Designing a minibinder against a CAP domain-containing protein from Rhodobacterales

The binder covers a surface of this CAP domain-containing protein made up of an alanine-rich helix and its neighboring loops, with charged side chains at the margins. The 66-residue minibinder lays its strands across that helix.

Target sequence: MKIRITAIVATLSLALSACNPSVSNTTGSSETQRLSLGQSVDIAAVGARISALRAGQGLVRPLGHSAALQAAAQAHADDMARTGEFSHRGTNGSTVSSRLRSAGYNACFNAENIAYGQTRIAQVFQDWMSSPGHRRSILAAEATQFGFARNGTYSVLLLGRSC

Starting binder sequence: MEFLRVKPFKYKDRIIYAFEAEDYWLVFDMRDGELFRVPKDIMKKIKSYEDFAEKVKKGKIKEVEE

At the start, binder Tyr17, Phe19, Leu26, Phe28 and Leu35 line the target helix from Ala44 to Gly56. Binder Arg37, Glu63 and Glu66 form salt bridges with target Asp42, Arg120 and Arg49, respectively. All structures and binding changes here are computed predictions, not measurements. Each design makes its replacements in the running best binder.

1. Problem: Would the Met30Leu + Glu65Leu variant outcompete the starting design for the target? Solution: Yes, it is predicted to. Binder Glu65 has no stable partner, whereas Leu65 rests against target Arg120 and hydrogen-bonds, backbone to backbone, with Ile121 and Ala122. Binder Leu30 keeps methionine's contact with target Leu53 but lets go of Ala52, and the pose shifts. A better anchored tail may explain the gain, though neither replacement is tested alone. Both carry forward.

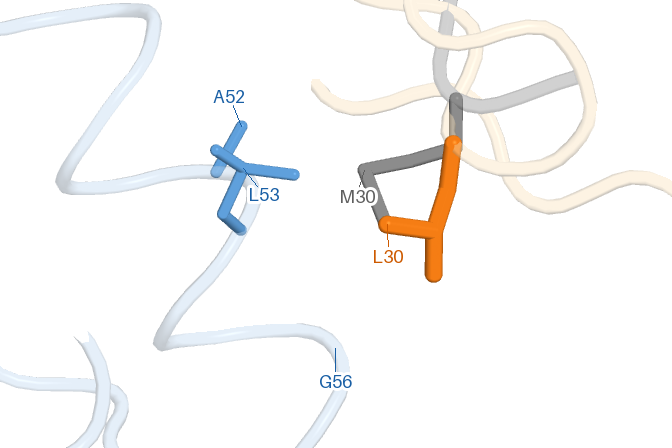
Met30Leu is shown near target Ala52, Leu53 and Gly56, with the old side chain gray, the new one orange and target residues blue. Each close-up shows one of several predicted models, with close polar atoms joined by dashes; a bond that most other predictions lack is treated as absent in the text.

2. Problem: Is the Tyr17Val variant predicted to bind less well than the running best? Solution: Yes, far weaker binding is predicted. Binder Tyr17 lies against target Ala52, Ala55 and Gly56 and hydrogen-bonds to the backbone of the last two. The variant cannot be placed reliably on the target. Valine is shorter and has no hydroxyl, so it probably removes an anchor this design depends on. Tyr17 stays.

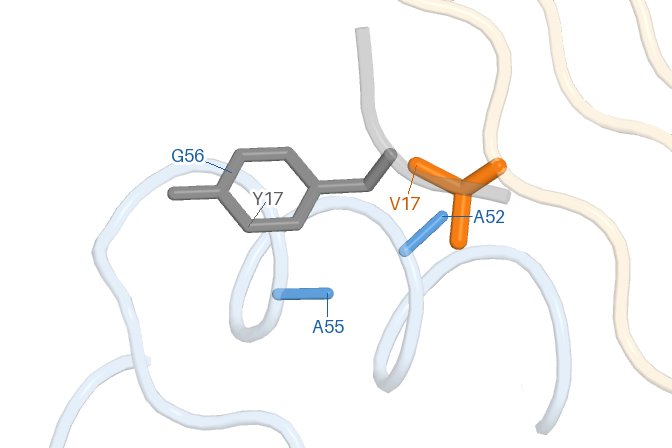
Tyr17Val is shown with target Ala52, Ala55 and Gly56.

3. Problem: Determine whether predicted binding rises after Gly33Ser + Glu66Gln. Solution: Yes, it is expected to rise. Binder Glu66 only grazes the target, but Gln66 settles against target Val41, Asp42 and Ile121 and hydrogen-bonds to the backbone of Ser40, Asp42 and Ala122. Its neutral amide can donate hydrogen bonds and may sit more comfortably beside an aspartate. Binder Ser33 remains marginal, and the pose shifts, separating binder Phe28 from target Leu53. The contacts point to the glutamine without isolating it, and both replacements are kept.

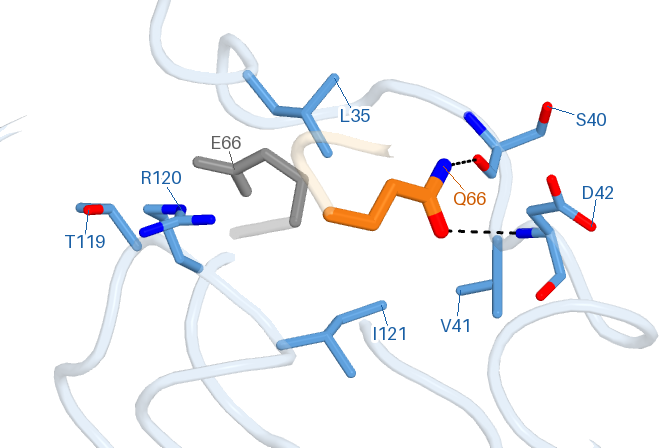
Glu66Gln is shown among target Ser40, Val41, Asp42, Arg120 and Ile121.

4. Problem: What happens to binding in the Tyr17His + Phe28Tyr variant? Solution: It is predicted to go down sharply. Binder His17 still meets target Ala52 and Ala55 but loses tyrosine's hydrogen bonds. Binder Tyr28 keeps target Ala52 but loses Arg49. Either histidine's shorter reach or a new hydroxyl in a nonpolar contact could be responsible. The running best is unchanged.

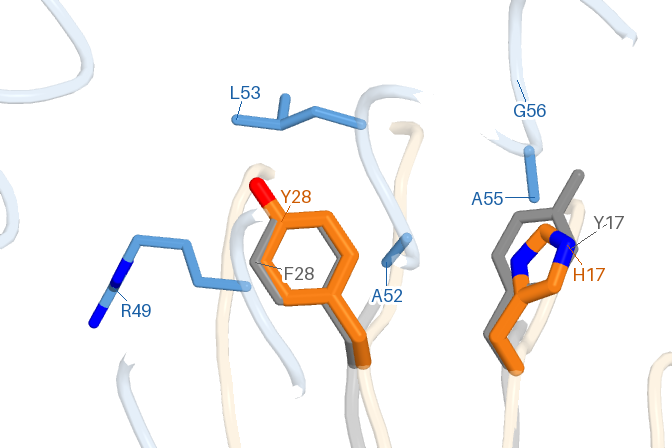
Tyr17His + Phe28Tyr is shown along target Arg49, Ala52, Leu53, Ala55 and Gly56.

5. Problem: Relative to the running best, is the Glu63Asp + Gln66Leu variant predicted to be a tighter or a looser binder? Solution: Much looser, by prediction. No dependable bound arrangement emerges. Binder Glu63 has no lasting contact by now, so suspicion falls on Leu66, whose hydrocarbon side chain cannot reproduce glutamine's hydrogen bonds to target Ser40 and Asp42. Both replacements are dropped.

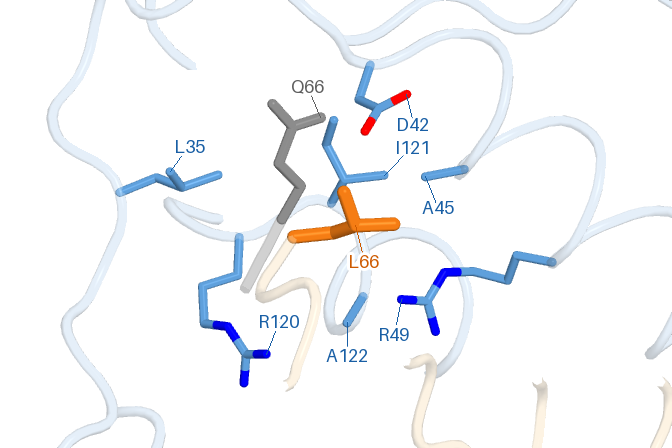
Gln66Leu is laid onto the earlier design's pose, near target Asp42, Arg120, Ile121 and Ala122.

6. Problem: Would the Pro8Ile variant outcompete the running best? Solution: Yes, it is expected to. Neither residue holds a target contact, but binder Leu26 now reaches target Ala45 and binder Phe28 regains target Leu53. Position 8 lies in the first strand, where isoleucine generally fits better than proline, so the benefit may come indirectly through the sheet. Ile8 carries forward.

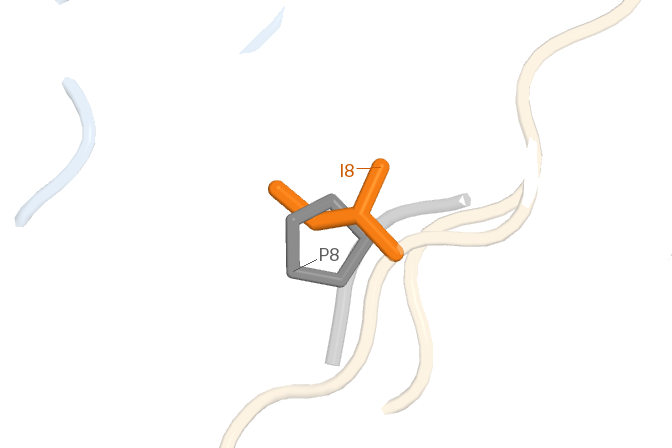
Pro8Ile is shown, with no target residue near enough to draw.

7. Problem: Is weaker binding predicted for the Phe3Asn + Leu65Ile variant? Solution: Yes, much weaker binding is predicted. In the running best, binder Phe3 covers target Gly47 and Ala48, while binder Leu65 only brushes target Arg120. The variant finds no convincing pose. A small polar amide is probably a poor substitute for a ring on this flat patch, although the tail replacement may contribute. Neither is kept.

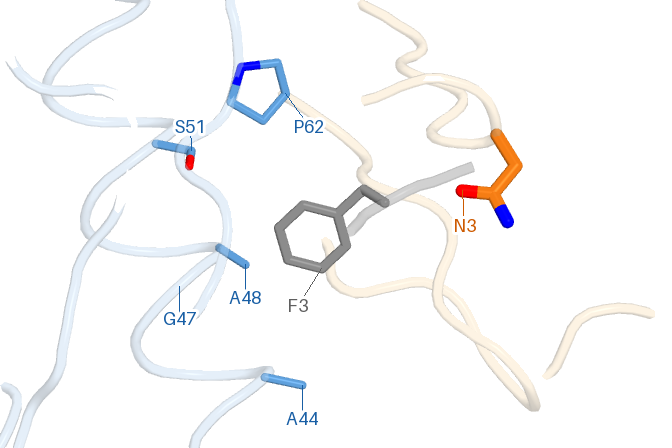
Phe3Asn is superimposed on the earlier design's pose, beside target Gly47, Ala48 and Pro62.

8. Problem: Determine whether predicted binding rises after Val6Thr + Tyr17Val. Solution: Yes, computed binding rises. Binder Val17 preserves tyrosine's contacts with target Ala52 and Ala55, while binder Thr6 touches target Pro62 more lightly than valine does. Unlike in design 2, Tyr17 has already lost its hydrogen bonds, which may make it dispensable; Thr6 could also matter. The contacts do not explain the gain itself. Both replacements join the running best.

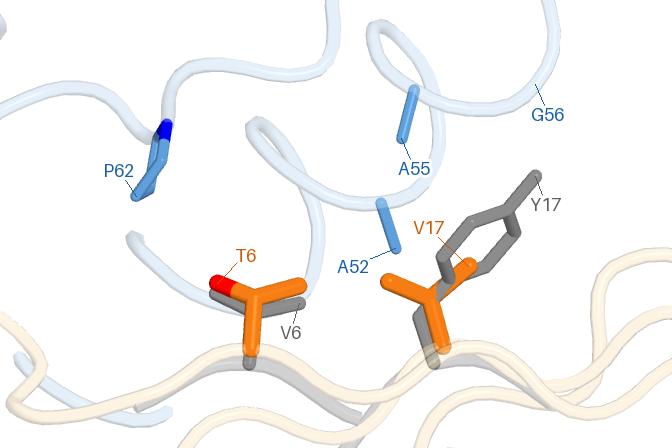
Val6Thr + Tyr17Val is shown with target Ala52, Ala55, Gly56 and Pro62.

9. Problem: What happens to binding in the Leu35His variant? Solution: It is expected to fall steeply. In the binder's fourth strand, His35 trades leucine's packing against target Ala45 for a hydrogen bond to Arg49. Farther away, binder Met1 loses its backbone hydrogen bond with target His65, and binder Phe3 leaves target Gly47. The new polar contact apparently cannot repay these losses. Leu35 stays.

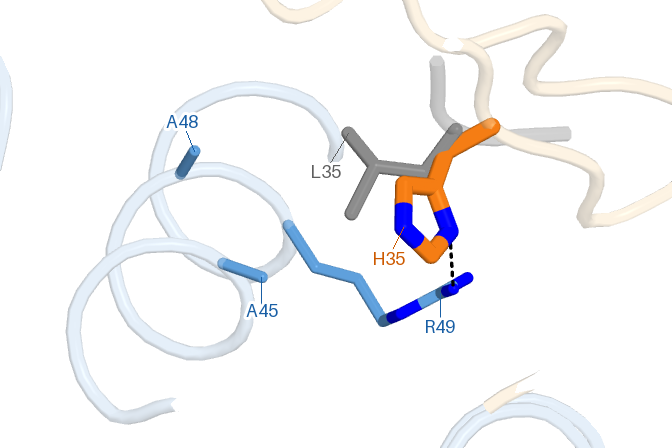
Leu35His is shown beside target Ala45, Ala48 and Arg49.

10. Problem: Is the Leu35Trp variant expected to be a tighter or a looser binder than the running best? Solution: Far looser, as modelled. Tryptophan still meets target Ala45, yet the same binder Met1 and Phe3 contacts disappear, and binder Val17 parts from target Ala55. Despite gains elsewhere, the bulky ring seems to unsettle both ends of the interface, suggesting that hydrophobicity alone is insufficient. It is not kept.

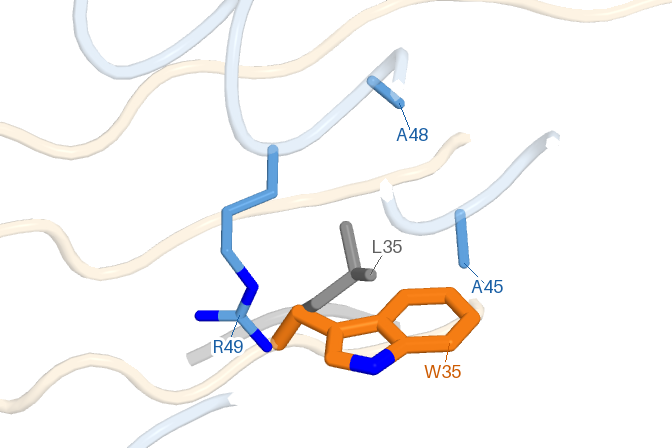
Leu35Trp is shown with target Ala45, Ala48 and Arg49.

11. Problem: Would the Ile15Met + Arg31Lys variant outcompete the running best? Solution: Yes, the prediction is that it would. Binder Ile15, in the second strand, has no regular partner, but the longer, flexible Met15 reaches target Gly56 at the end of the helix. Binder position 31 makes no steady contact either way. Methionine is the likelier contributor, but the two are tested and carried forward together.

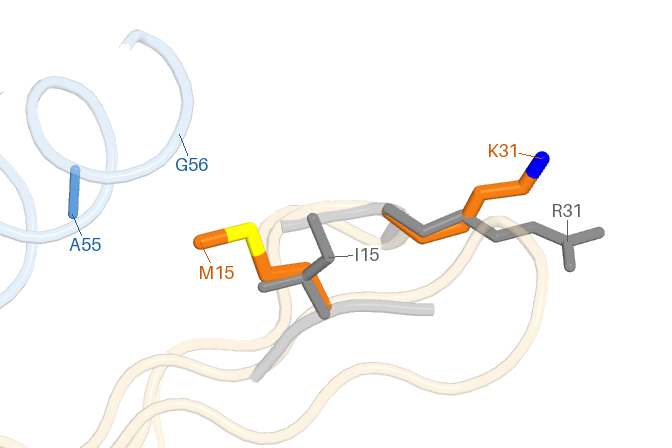
Ile15Met + Arg31Lys is shown with target Ala55 and Gly56.

12. Problem: Is the Glu2Tyr + Leu26Pro variant predicted to bind less well? Solution: Yes, weaker binding is expected. Binder Tyr2 adds contact with target Gly64 and a hydrogen bond to Gln145, where glutamate has neither. Binder Pro26, however, keeps only target Ala48 and gives up Ala44. Proline lacks a backbone NH and may distort the third strand, outweighing the additions. Both are discarded.

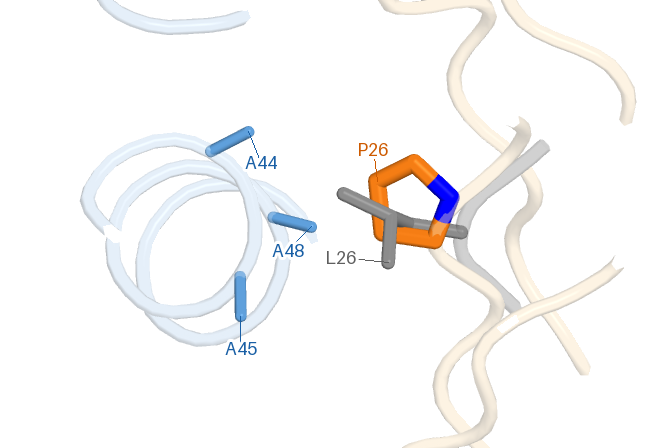
Leu26Pro is shown near target Ala44, Ala45 and Ala48.

13. Problem: Determine whether computed binding rises after Leu30Ile + Val64Gly. Solution: No, it is predicted to fall. Binder residue 30 moves from target Leu53 to Ala52, and binder Gly64 loses valine's faint touch on target Ala45. Binder Gln66 also loses its hydrogen bonds to target Ser40 and Asp42, perhaps because glycine loosens the tail. Either replacement could be at fault, and the running best stands.

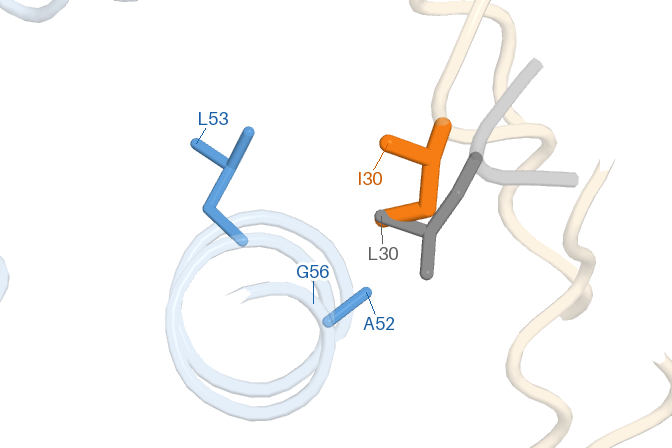
Leu30Ile is shown beside target Ala52, Leu53 and Gly56.

14. Problem: What happens to binding in the Met15Gln + Phe28Arg variant? Solution: Modelled binding goes far down. Binder Phe28 spans target Arg49, Ala52 and Leu53, whereas Arg28 retains only Ala52. Binder Gln15 gives up target Gly56 and merely skims Ala55. Lost nonpolar packing and a positive charge near target Arg49 are both plausible causes. Neither replacement is retained.

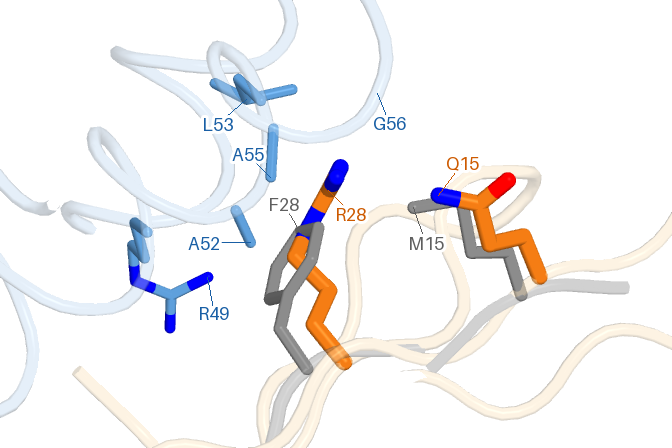
Met15Gln + Phe28Arg is shown along target Arg49, Ala52, Leu53, Ala55 and Gly56.

15. Problem: Is the Thr6Met + Ser33Gln variant modelled as a tighter or a looser binder? Solution: Neither; predicted affinity roughly matches the running best. Binder Met6 exchanges a light touch on target Pro62 for packing against Val60, while binder Gln33, like serine, makes only glancing contacts. These peripheral positions appear tolerant. The running best keeps Thr6 and Ser33.

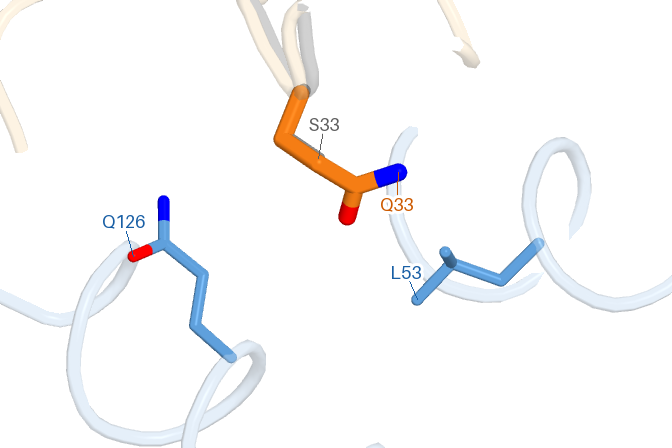
Ser33Gln is shown near target Leu53 and Gln126.

16. Problem: Would the Leu26Asp + Leu35His variant outcompete the running best? Solution: No, it is expected to lose. Binder Asp26 keeps target Ala48 but loses Ala44, and binder His35 rests on target Ala45. The pose shifts, with the same losses at binder Met1, Phe3 and Val17 as in design 10. Alanine's methyl group offers polar side chains no partner, which may explain the result. Both leucines stay.

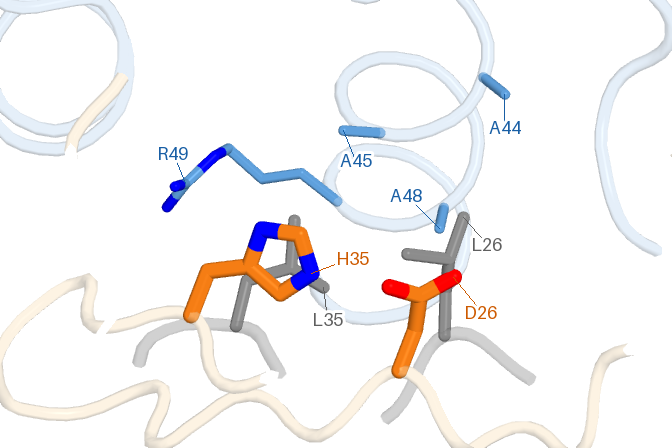
Leu26Asp + Leu35His is shown with target Ala44, Ala45, Ala48 and Arg49.

17. Problem: Is the Thr6Glu + Leu35Phe variant expected to bind less well? Solution: Yes, far weaker binding is predicted. Binder Glu6 loses threonine's slight contact with target Pro62. Binder Phe35 keeps target Ala45, but binder Met1, Phe3 and Val17 again lose contacts. The resemblance to Leu35Trp suggests a poorly fitting ring, though glutamate may share the blame. Neither is adopted.

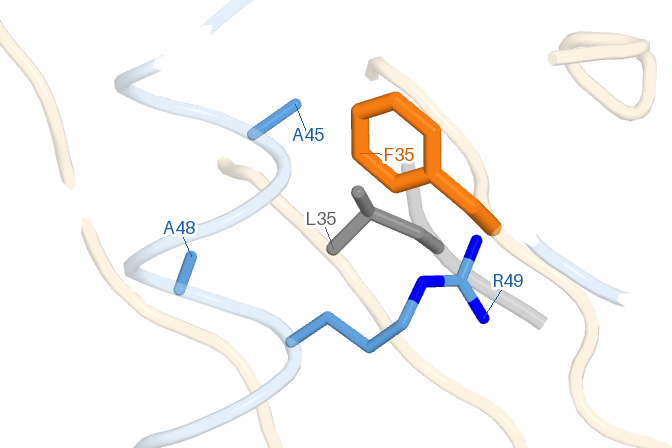
Leu35Phe is shown beside target Ala45, Ala48 and Arg49.

The overall best is design 11, which is predicted to bind far better than the start. It carries Val6Thr + Pro8Ile + Ile15Met + Tyr17Val + Met30Leu + Arg31Lys + Gly33Ser + Glu65Leu + Glu66Gln.

Final binder sequence: MEFLRTKIFKYKDRMIVAFEAEDYWLVFDLKDSELFRVPKDIMKKIKSYEDFAEKVKKGKIKEVLQ

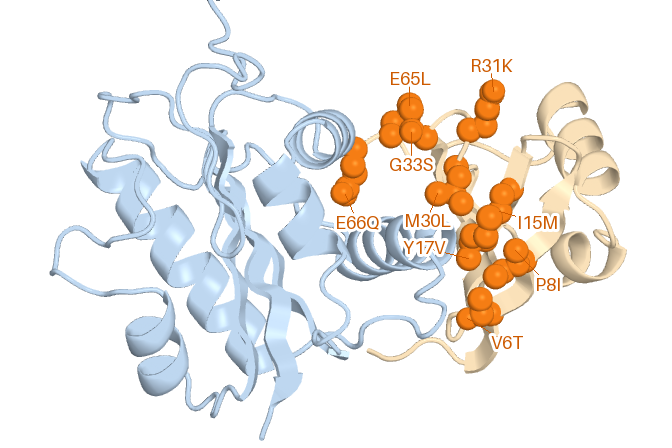
The whole final complex is shown with the target pale blue, the binder pale orange and side chains that differ from the start as orange spheres.

The predictions favor a nonpolar binder face fitted closely to the small residues of the target helix. Binder Phe3, Phe19 and Phe28 supply rings over the target stretch from Gly47 to Leu53. Leucines at binder positions 26, 30 and 35 cover target Ala44 and Ala48, Leu53, and Ala45, respectively, while binder Met15 and Val17 cover the helix end. Polar anchors lie around this face: binder Gln66 bonds to the target backbone at Ser40, Asp42 and Ala122, binder Arg37 pairs with target Asp42, and the backbone of binder Met1 bonds to target His65. Met1, Phe19 and Arg37 are never replaced, so their roles rest on contacts alone.

The predictions disfavor rings at binder position 35, proline in the strands, and removing Tyr17 while it still hydrogen-bonds to the target. Paired replacements also argue, less directly, against polar or charged side chains at positions 3, 26 and 28, glycine at 64 and leucine at 66.